Student: The target is a helix-turn-helix transcriptional regulator from Mesorhizobium: MTKVEHLTPHQSREARRLLNWSRVRLAVKSSLGEGTIGDFENGRRIPRSWKLAAMRQALEGAGVVFAVGGPKLSDPPKGEAGTATPDG

The starting design is a 90-residue minibinder: MEEEEEEEELEERVARIWSRAMDLYSETIEELYERRGMSEEELMRLFEILLKRLIKKEGEDVNEKMFKLIRKLFIKFIKKLRKFMEEEAQ

Folding the sequences together gives this model.
């Protein structure tokens, strides 16, 4: 139940804005169609759960963190602006 | 320089064609896999037939490189669907 929280239309739109991604770009990265993303983001249709997970995973893989208060980009500029990020 | 612009246009065209194909066909492919037990190999062959029909209908000029890229996207789609089905069976 709590493994993957549902993605909301607002979260999806805001995450794409942070990444400067089109719906088509998210569609490719999540292995879905643009219409699926558009229908979801405009509140017309809720995709099956695995599709929501795929969208969320694509956004997270690009650096989005879904926090209370909304999606944010992870903190790449501080201590990791250089190339040395070997530690887990 | 012209190769980089052509590559970007090719990727954009691939993304658009992929997205149209998924919008049209993905639910049918999901049903065939989940309810009819169609193999992933059979689904790939079906997808290629449907994709060729879409390309002809849209008037797109799709080369072999673009076709291979779209097939790779379909493989990723099937892997995601397979993982979902395996998790639900548990």
């Amino acid at each position: 139940m709590t493994k993957v929280e549902h993605l909301t239309p607002h979260q999806s739109r805001e995450a794409r804005r942070l990444l400067n991604w089109s719906r088509v770009r998210l569609a490719v990265k999540s292995s879905l169609g643009e219409g699926t993303i558009g229908d979801f983001e405009n509140g017309r249709r809720i995709p099956r759960s695995w599709k929501l997970a795929a969208m969320r995973q694509a956004l997270e893989g690009a650096g989005v963190v879904f926090a209370v208060g909304g999606p944010k980009l992870s903190d790449p500029p501080k201590g990791e602006a250089g190339t040395a990020t070997p530690d887990g | 320089m012209e190769e980089e612009e052509e590559e970007e246009e090719l990727e954009e065209r691939v993304a658009r064609i992929w997205s149209r194909a998924m919008d049209l066909y993905s639910e049918t492919i999901e049903e065939l896999y989940e309810r009819r037990g169609m193999s992933e190999e059979e689904l790939m062959r079906l997808f290629e037939i449907l994709l060729k029909r879409l390309i002809k209908k849209e008037g797109e000029d799709v080369n072999e490189k673009m076709f291979k890229l779209i097939r790779k996207l379909f493989i990723k789609f099937i892997k995601k669907l397979r993982k979902f089905m395996e998790e639900e069976a548990q």

How does it sit on the target?

Tutor: All structures and binding effects here are inferred by computation, not observed. The binder uses helices 1 and 3. On helix 1, W18, S19, M22 and D23 meet the target between V28 and G35, partly through hydrogen bonds to its backbone. Farther along, binder E27, E30 and E34 form salt bridges with a basic patch, target R45, R48 and K51. On helix 3, L73 rests against target V28, while F77, K80, L81 and F84 gather around target W50.

Student: Determine whether predicted binding rises after M22Q/D23P/S26G.

Tutor: No, it falls steeply, and the design cannot be placed reliably. Binder M22 covered target L32, D23 hydrogen-bonded to the backbone of target G35, and S26 grazed target K51. Proline and glycine may also destabilize helix 1. The starting design remains the parent, meaning the best so far, on which each new design is built.

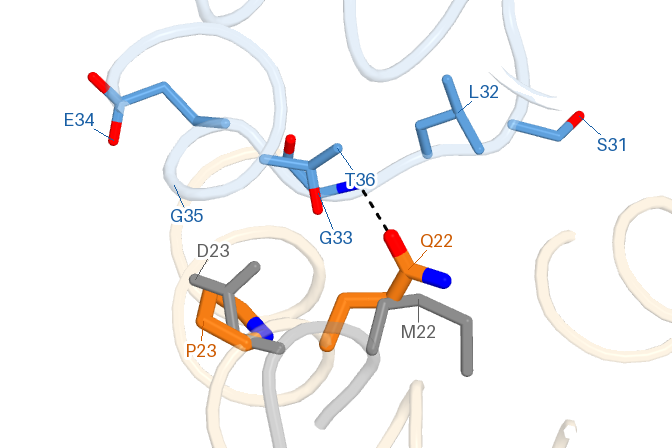
M22Q/D23P beside target L32, G33 and G35, with old side chains gray, new ones orange and target residues blue. These views use one predicted model apiece and draw its polar contacts as dashes; only those that persist from model to model count as bonds in the text.

Student: Does F84H lose or gain affinity relative to the parent?

Tutor: It gains predicted affinity. Binder F84 lay against target W50; histidine keeps that contact and adds a hydrogen bond to target R48. A ring with a nitrogen that can accept a hydrogen bond seems to suit this spot between a tryptophan and an arginine. F84H is carried forward.

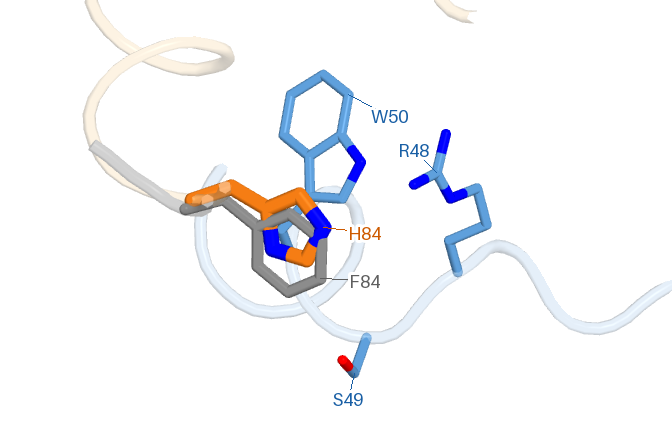
F84H beside target R48, S49 and W50.

Student: Tell me what E30D/E34W/K80W does to affinity.

Tutor: It lowers predicted affinity sharply, leaving the binding position uncertain. Binder E30 and E34 both paired with target R48, and K80 hydrogen-bonded to target S31. Shortening one acid, removing the other and adding bulky rings could each contribute.

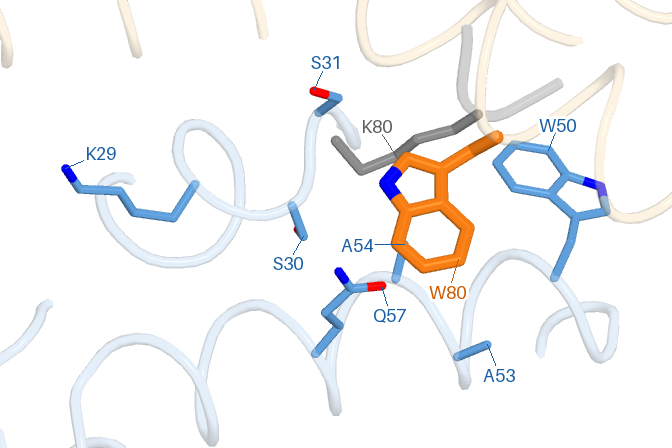
K80W among target S31, W50 and A54.

Student: Does binding rise after D23L/E30Q/H84V?

Tutor: No, it is predicted to fall a long way, and no dependable complex emerges. Leucine cannot make binder D23's hydrogen bond to target G35, glutamine lacks E30's charge for target R48 and K51, and valine cannot reproduce H84's bond to R48. Their shares of the loss are unknown.

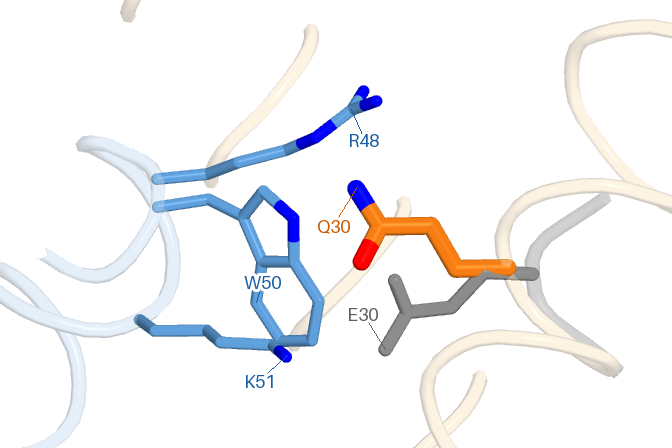
E30Q facing target R48, W50 and K51.

Student: Is affinity lost or gained with E27V/E34T/K80E?

Tutor: Much is lost, by prediction. Binder positions 27 and 34 give up their salt bridges to target R45 and R48. K80 engaged target S31, W50 and A54, whereas glutamate only brushes W50. A new hydrogen bond from binder K76 to the backbone of target K29 apparently cannot compensate.

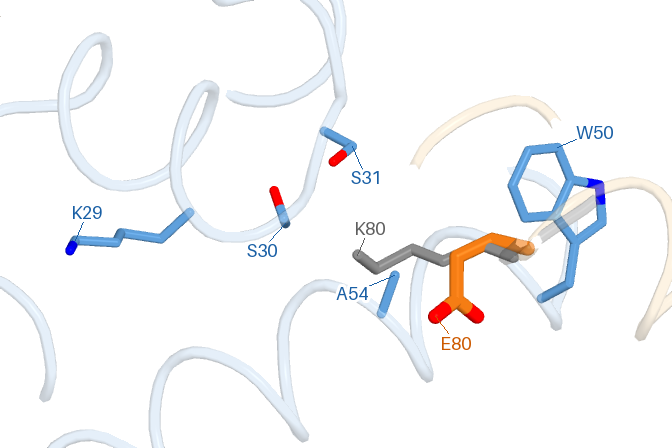
K80E near target K29, S31, W50 and A54.

Student: What does R16H/E27G/E34L do to affinity?

Tutor: It greatly lowers the computed affinity. Binder position 16 skims target V24 either way, but the salt bridges to target R45 and R48 vanish again. Binder K80 also loses its bond to target S31, though A15 gains contact with target V28. Removing acids opposite a basic patch is a plausible cause.

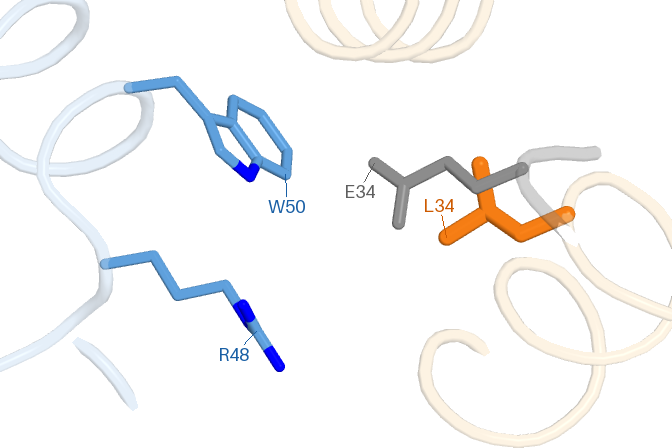
Binder E34L beside target R48 and W50.

Student: Determine whether binding rises after S19R/M22S/D23H.

Tutor: No, modelled binding falls heavily, with no trustworthy placement. The original residues lay close against the target from L32 to G35. Arginine and histidine may crowd that backbone, while serine offers target L32 much less nonpolar surface than methionine.

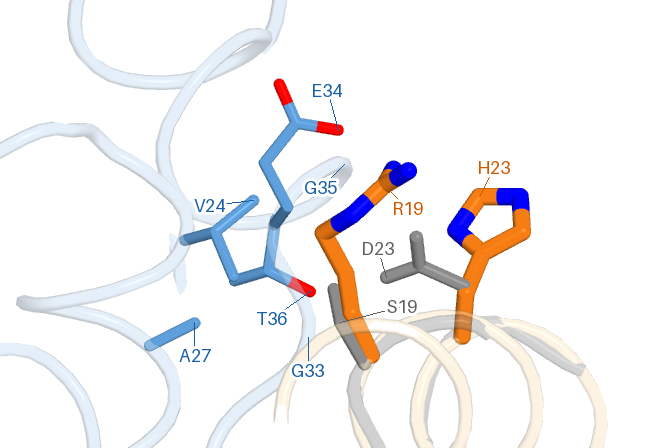
S19R/D23H laid onto the parent's pose, near target A27, G33, E34 and G35.

Student: Does E34D/K80H/L81V lose or gain affinity?

Tutor: It is predicted to lose a great deal. Binder H80 and V81 still touch target W50, but position 80 lets go of target S31 and A54. Binder D34 no longer pairs with target R48, perhaps because aspartate is too short, and the unchanged H84 loses its bond to that arginine too.

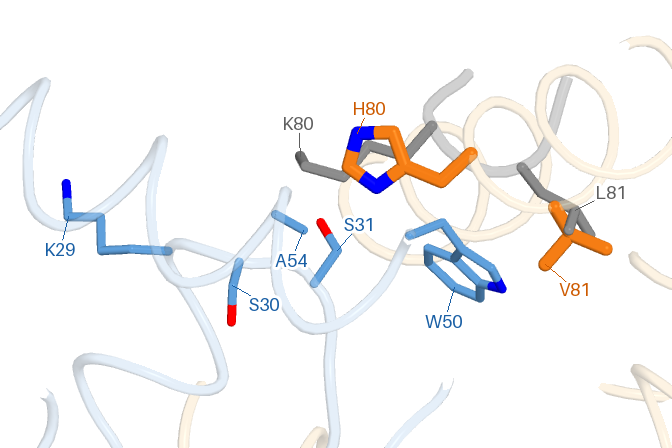
K80H/L81V around target S31, W50 and A54.

Student: Tell me what A15L/D23E/F77H does to affinity.

Tutor: It lowers expected affinity severely, and the new contacts cannot be read reliably. Binder A15 sat lightly by target V24 and V28, D23 bonded to target G35, and F77 leaned on target W50. Glutamate keeps aspartate's charge but may overshoot the backbone, although either other change could be responsible.

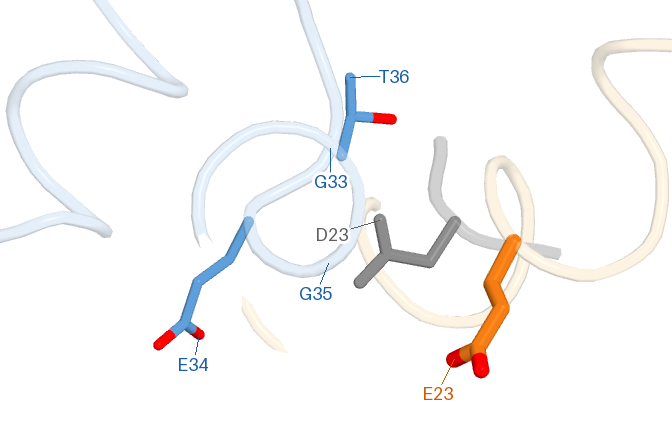
D23E beside target G33, E34, G35 and T36.

Student: Does binding rise after S19Y?

Tutor: No, predicted binding drops sharply, and this change alone leaves no convincing complex. In the starting design, binder S19 sits close enough to hydrogen-bond to the backbone of target E34. Tyrosine also carries a hydroxyl, but there is probably no room for its ring.

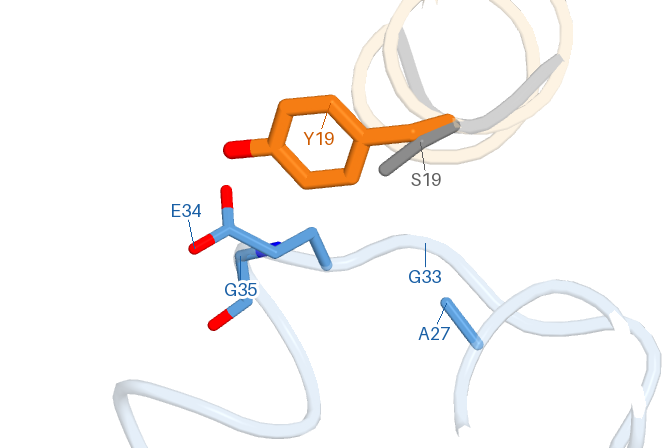
S19Y laid onto the parent's pose, by target A27, G33, E34 and G35.

Student: Does W18Y/F77N/K80Y lose or gain affinity against the parent?

Tutor: It loses heavily in the prediction, despite new contacts. Binder N77 bonds to the backbone of target S31, Y80 reaches target A53 and Q57, A15 meets target V28, and binder S26 and E30 hydrogen-bond to target K51 and W50 respectively. However, binder positions 18 and 73 leave target V28, and the bonds from positions 18, 80 and 84 to target L32, S31 and R48 disappear. The new contacts seem to be poor substitutes.

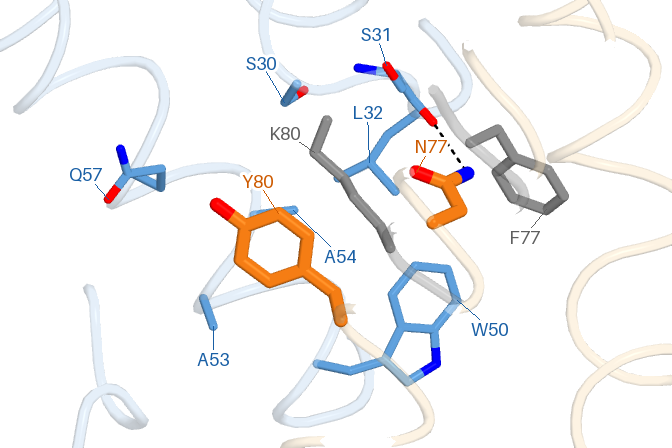
F77N/K80Y among target S31, W50, A53 and Q57.

Student: What does D23L/F77R/H84I do to affinity?

Tutor: It lowers modelled affinity greatly, with no settled arrangement. Nonpolar side chains cannot supply the hydrogen bonds of binder D23 and H84 to target G35 and R48. Arginine also replaces F77's ring beside target W50 with a positive charge, which the nearby basic patch may repel.

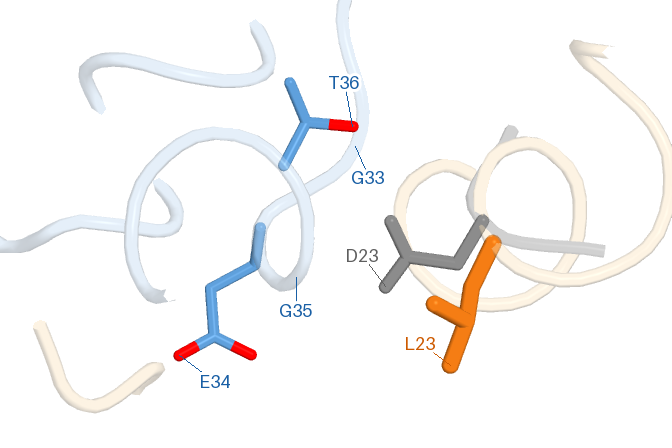
D23L laid onto the parent's pose, beside target G33, G35 and T36.

Student: Determine whether binding rises after W18F/L73H/K76E.

Tutor: Yes, it is predicted to rise. Binder F18 keeps tryptophan's contacts with target V28 and S31 but gives up its bond to the L32 backbone. H73 still meets target V28, and position 76 still only grazes target S31. Elsewhere, binder A15 and R16 settle against target V28 and V24, and D23 gains a bond to the backbone of target T36. The smaller ring may let helix 1 seat more closely, but no change is tested alone. All three join F84H in the parent.

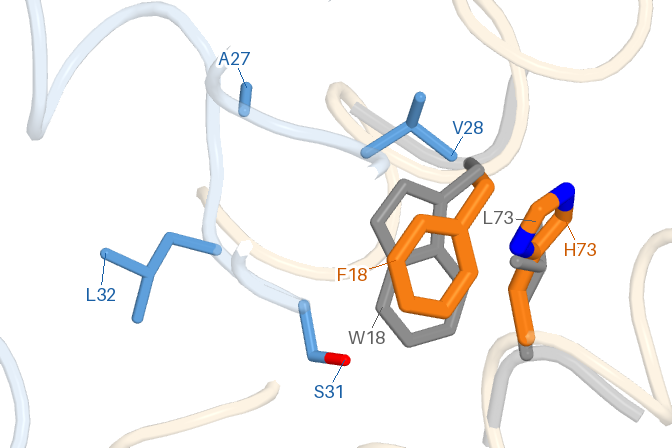
W18F/L73H beside target A27, V28, S31 and L32.

Student: Is affinity lost or gained with M22N/E27W/E34D?

Tutor: A large loss is predicted. Binder N22 keeps contact with target L32 and adds backbone bonds to target S31 and G33. But the salt bridges to target R45 and R48 fade to glancing contacts, binder R16 leaves target V24, and F18 and H73 leave target V28. Those losses probably outweigh the added bonds.

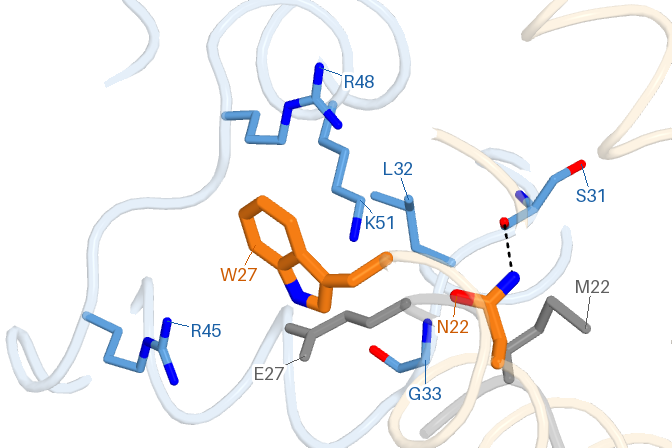
M22N/E27W near target S31, L32, G33 and R45.

Student: Tell me what E4Q does to affinity.

Tutor: It leaves predicted affinity about unchanged. Neither glutamate nor glutamine at binder position 4 makes lasting contact with the target, so that charge seems to matter little. The parent keeps E4.

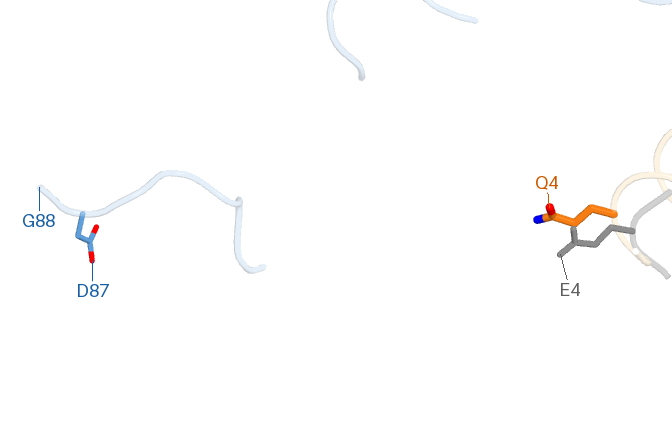
E4Q with target D87 and G88.

Student: Does binding rise after E4M/E30D/F77D?

Tutor: No, computed binding falls far, and the binder's placement is unresolved. Position 4 was outside the interface, so suspicion rests on the others. Binder D30 may fall short of target R48 and K51, while D77 puts a charge where a ring lay against target S31 and W50.

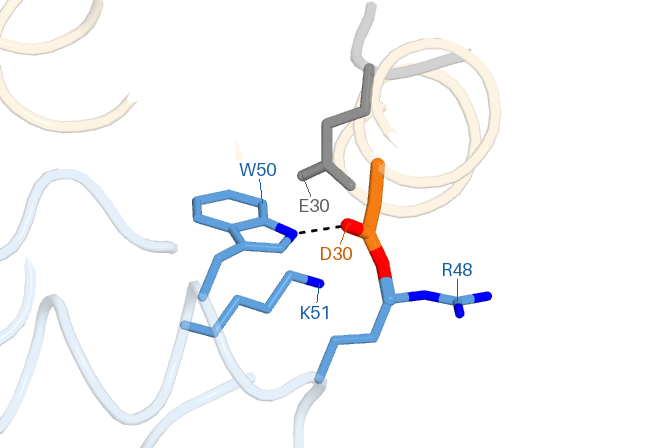
E30D facing target R48, W50 and K51.

Student: Does F18S/E30D/L81F lose or gain affinity?

Tutor: It is expected to lose a lot, with no credible complex to inspect. Serine removes the binder ring covering target V28 and S31, the acid facing target R48 and K51 is shortened again, and phenylalanine may crowd target W50 where L81 fitted. These effects cannot be separated.

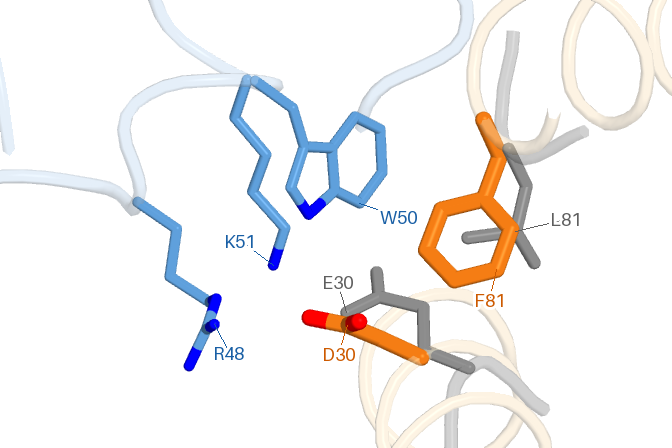
E30D/L81F around target R48, W50 and K51.

Student: What does S19T/E60L/D61E do to affinity?

Tutor: It raises predicted affinity. In this parent, binder S19 only skims target A27, L32, G33 and E34; threonine nestles against target A27, V28, G33 and E34. Its extra methyl plausibly fills a space too tight for tyrosine or arginine. Binder loop positions 60 and 61 have no persistent target contact before or after, though an indirect contribution is possible. All three changes are kept.

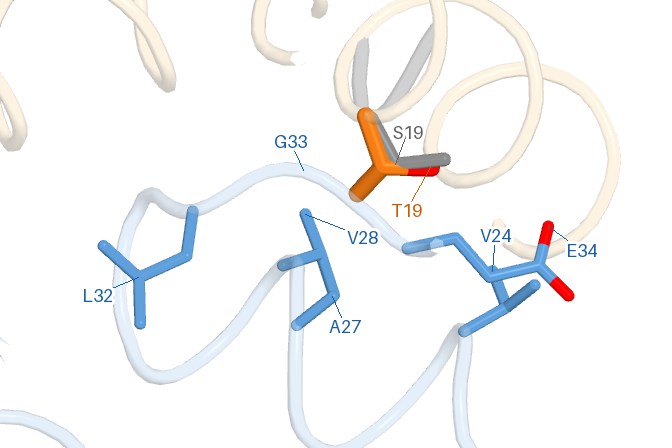
S19T among target A27, V28, G33 and E34.

Student: Which design is best overall?

Tutor: The one carrying W18F/S19T/E60L/D61E/L73H/K76E/F84H. It is predicted to bind far better than the start, and its interface is modelled with confidence. Its sequence is: MEEEEEEEELEERVARIFTRAMDLYSETIEELYERRGMSEEELMRLFEILLKRLIKKEGLEVNEKMFKLIRKHFIEFIKKLRKHMEEEAQ

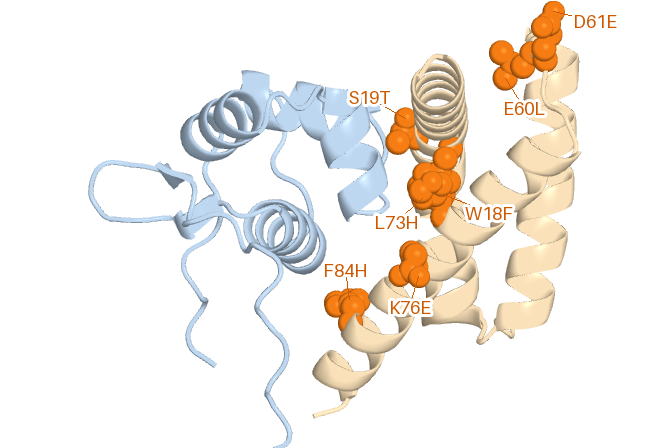
The whole final complex, with the target pale blue, the binder pale orange and side chains that differ from the start as orange spheres.

Student: What does this target want from a binder?

Tutor: Around target V24 to T36, the predictions favor a close fit from helix 1: A15 and R16 against the target's valines, phenylalanine at 18, a small residue such as threonine at 19, methionine at 22 over target L32, and aspartate at 23 bonding to the target backbone.

Opposite target R48 and K51, they favor glutamates at binder positions 30 and 34. The case for binder E27 is less clear, since its salt bridge is absent from the final interface. On helix 3, they favor histidine or leucine at 73 against target V28, F77 and K80 at target S31, L81 against target W50, and histidine at 84 to engage both W50 and R48.

They disfavor bulk at binder position 19. Shortening or neutralizing the interface acids, replacing D23 or K80, and putting polar residues at 22 or 77 also look risky, though that evidence comes only from designs with several changes at once.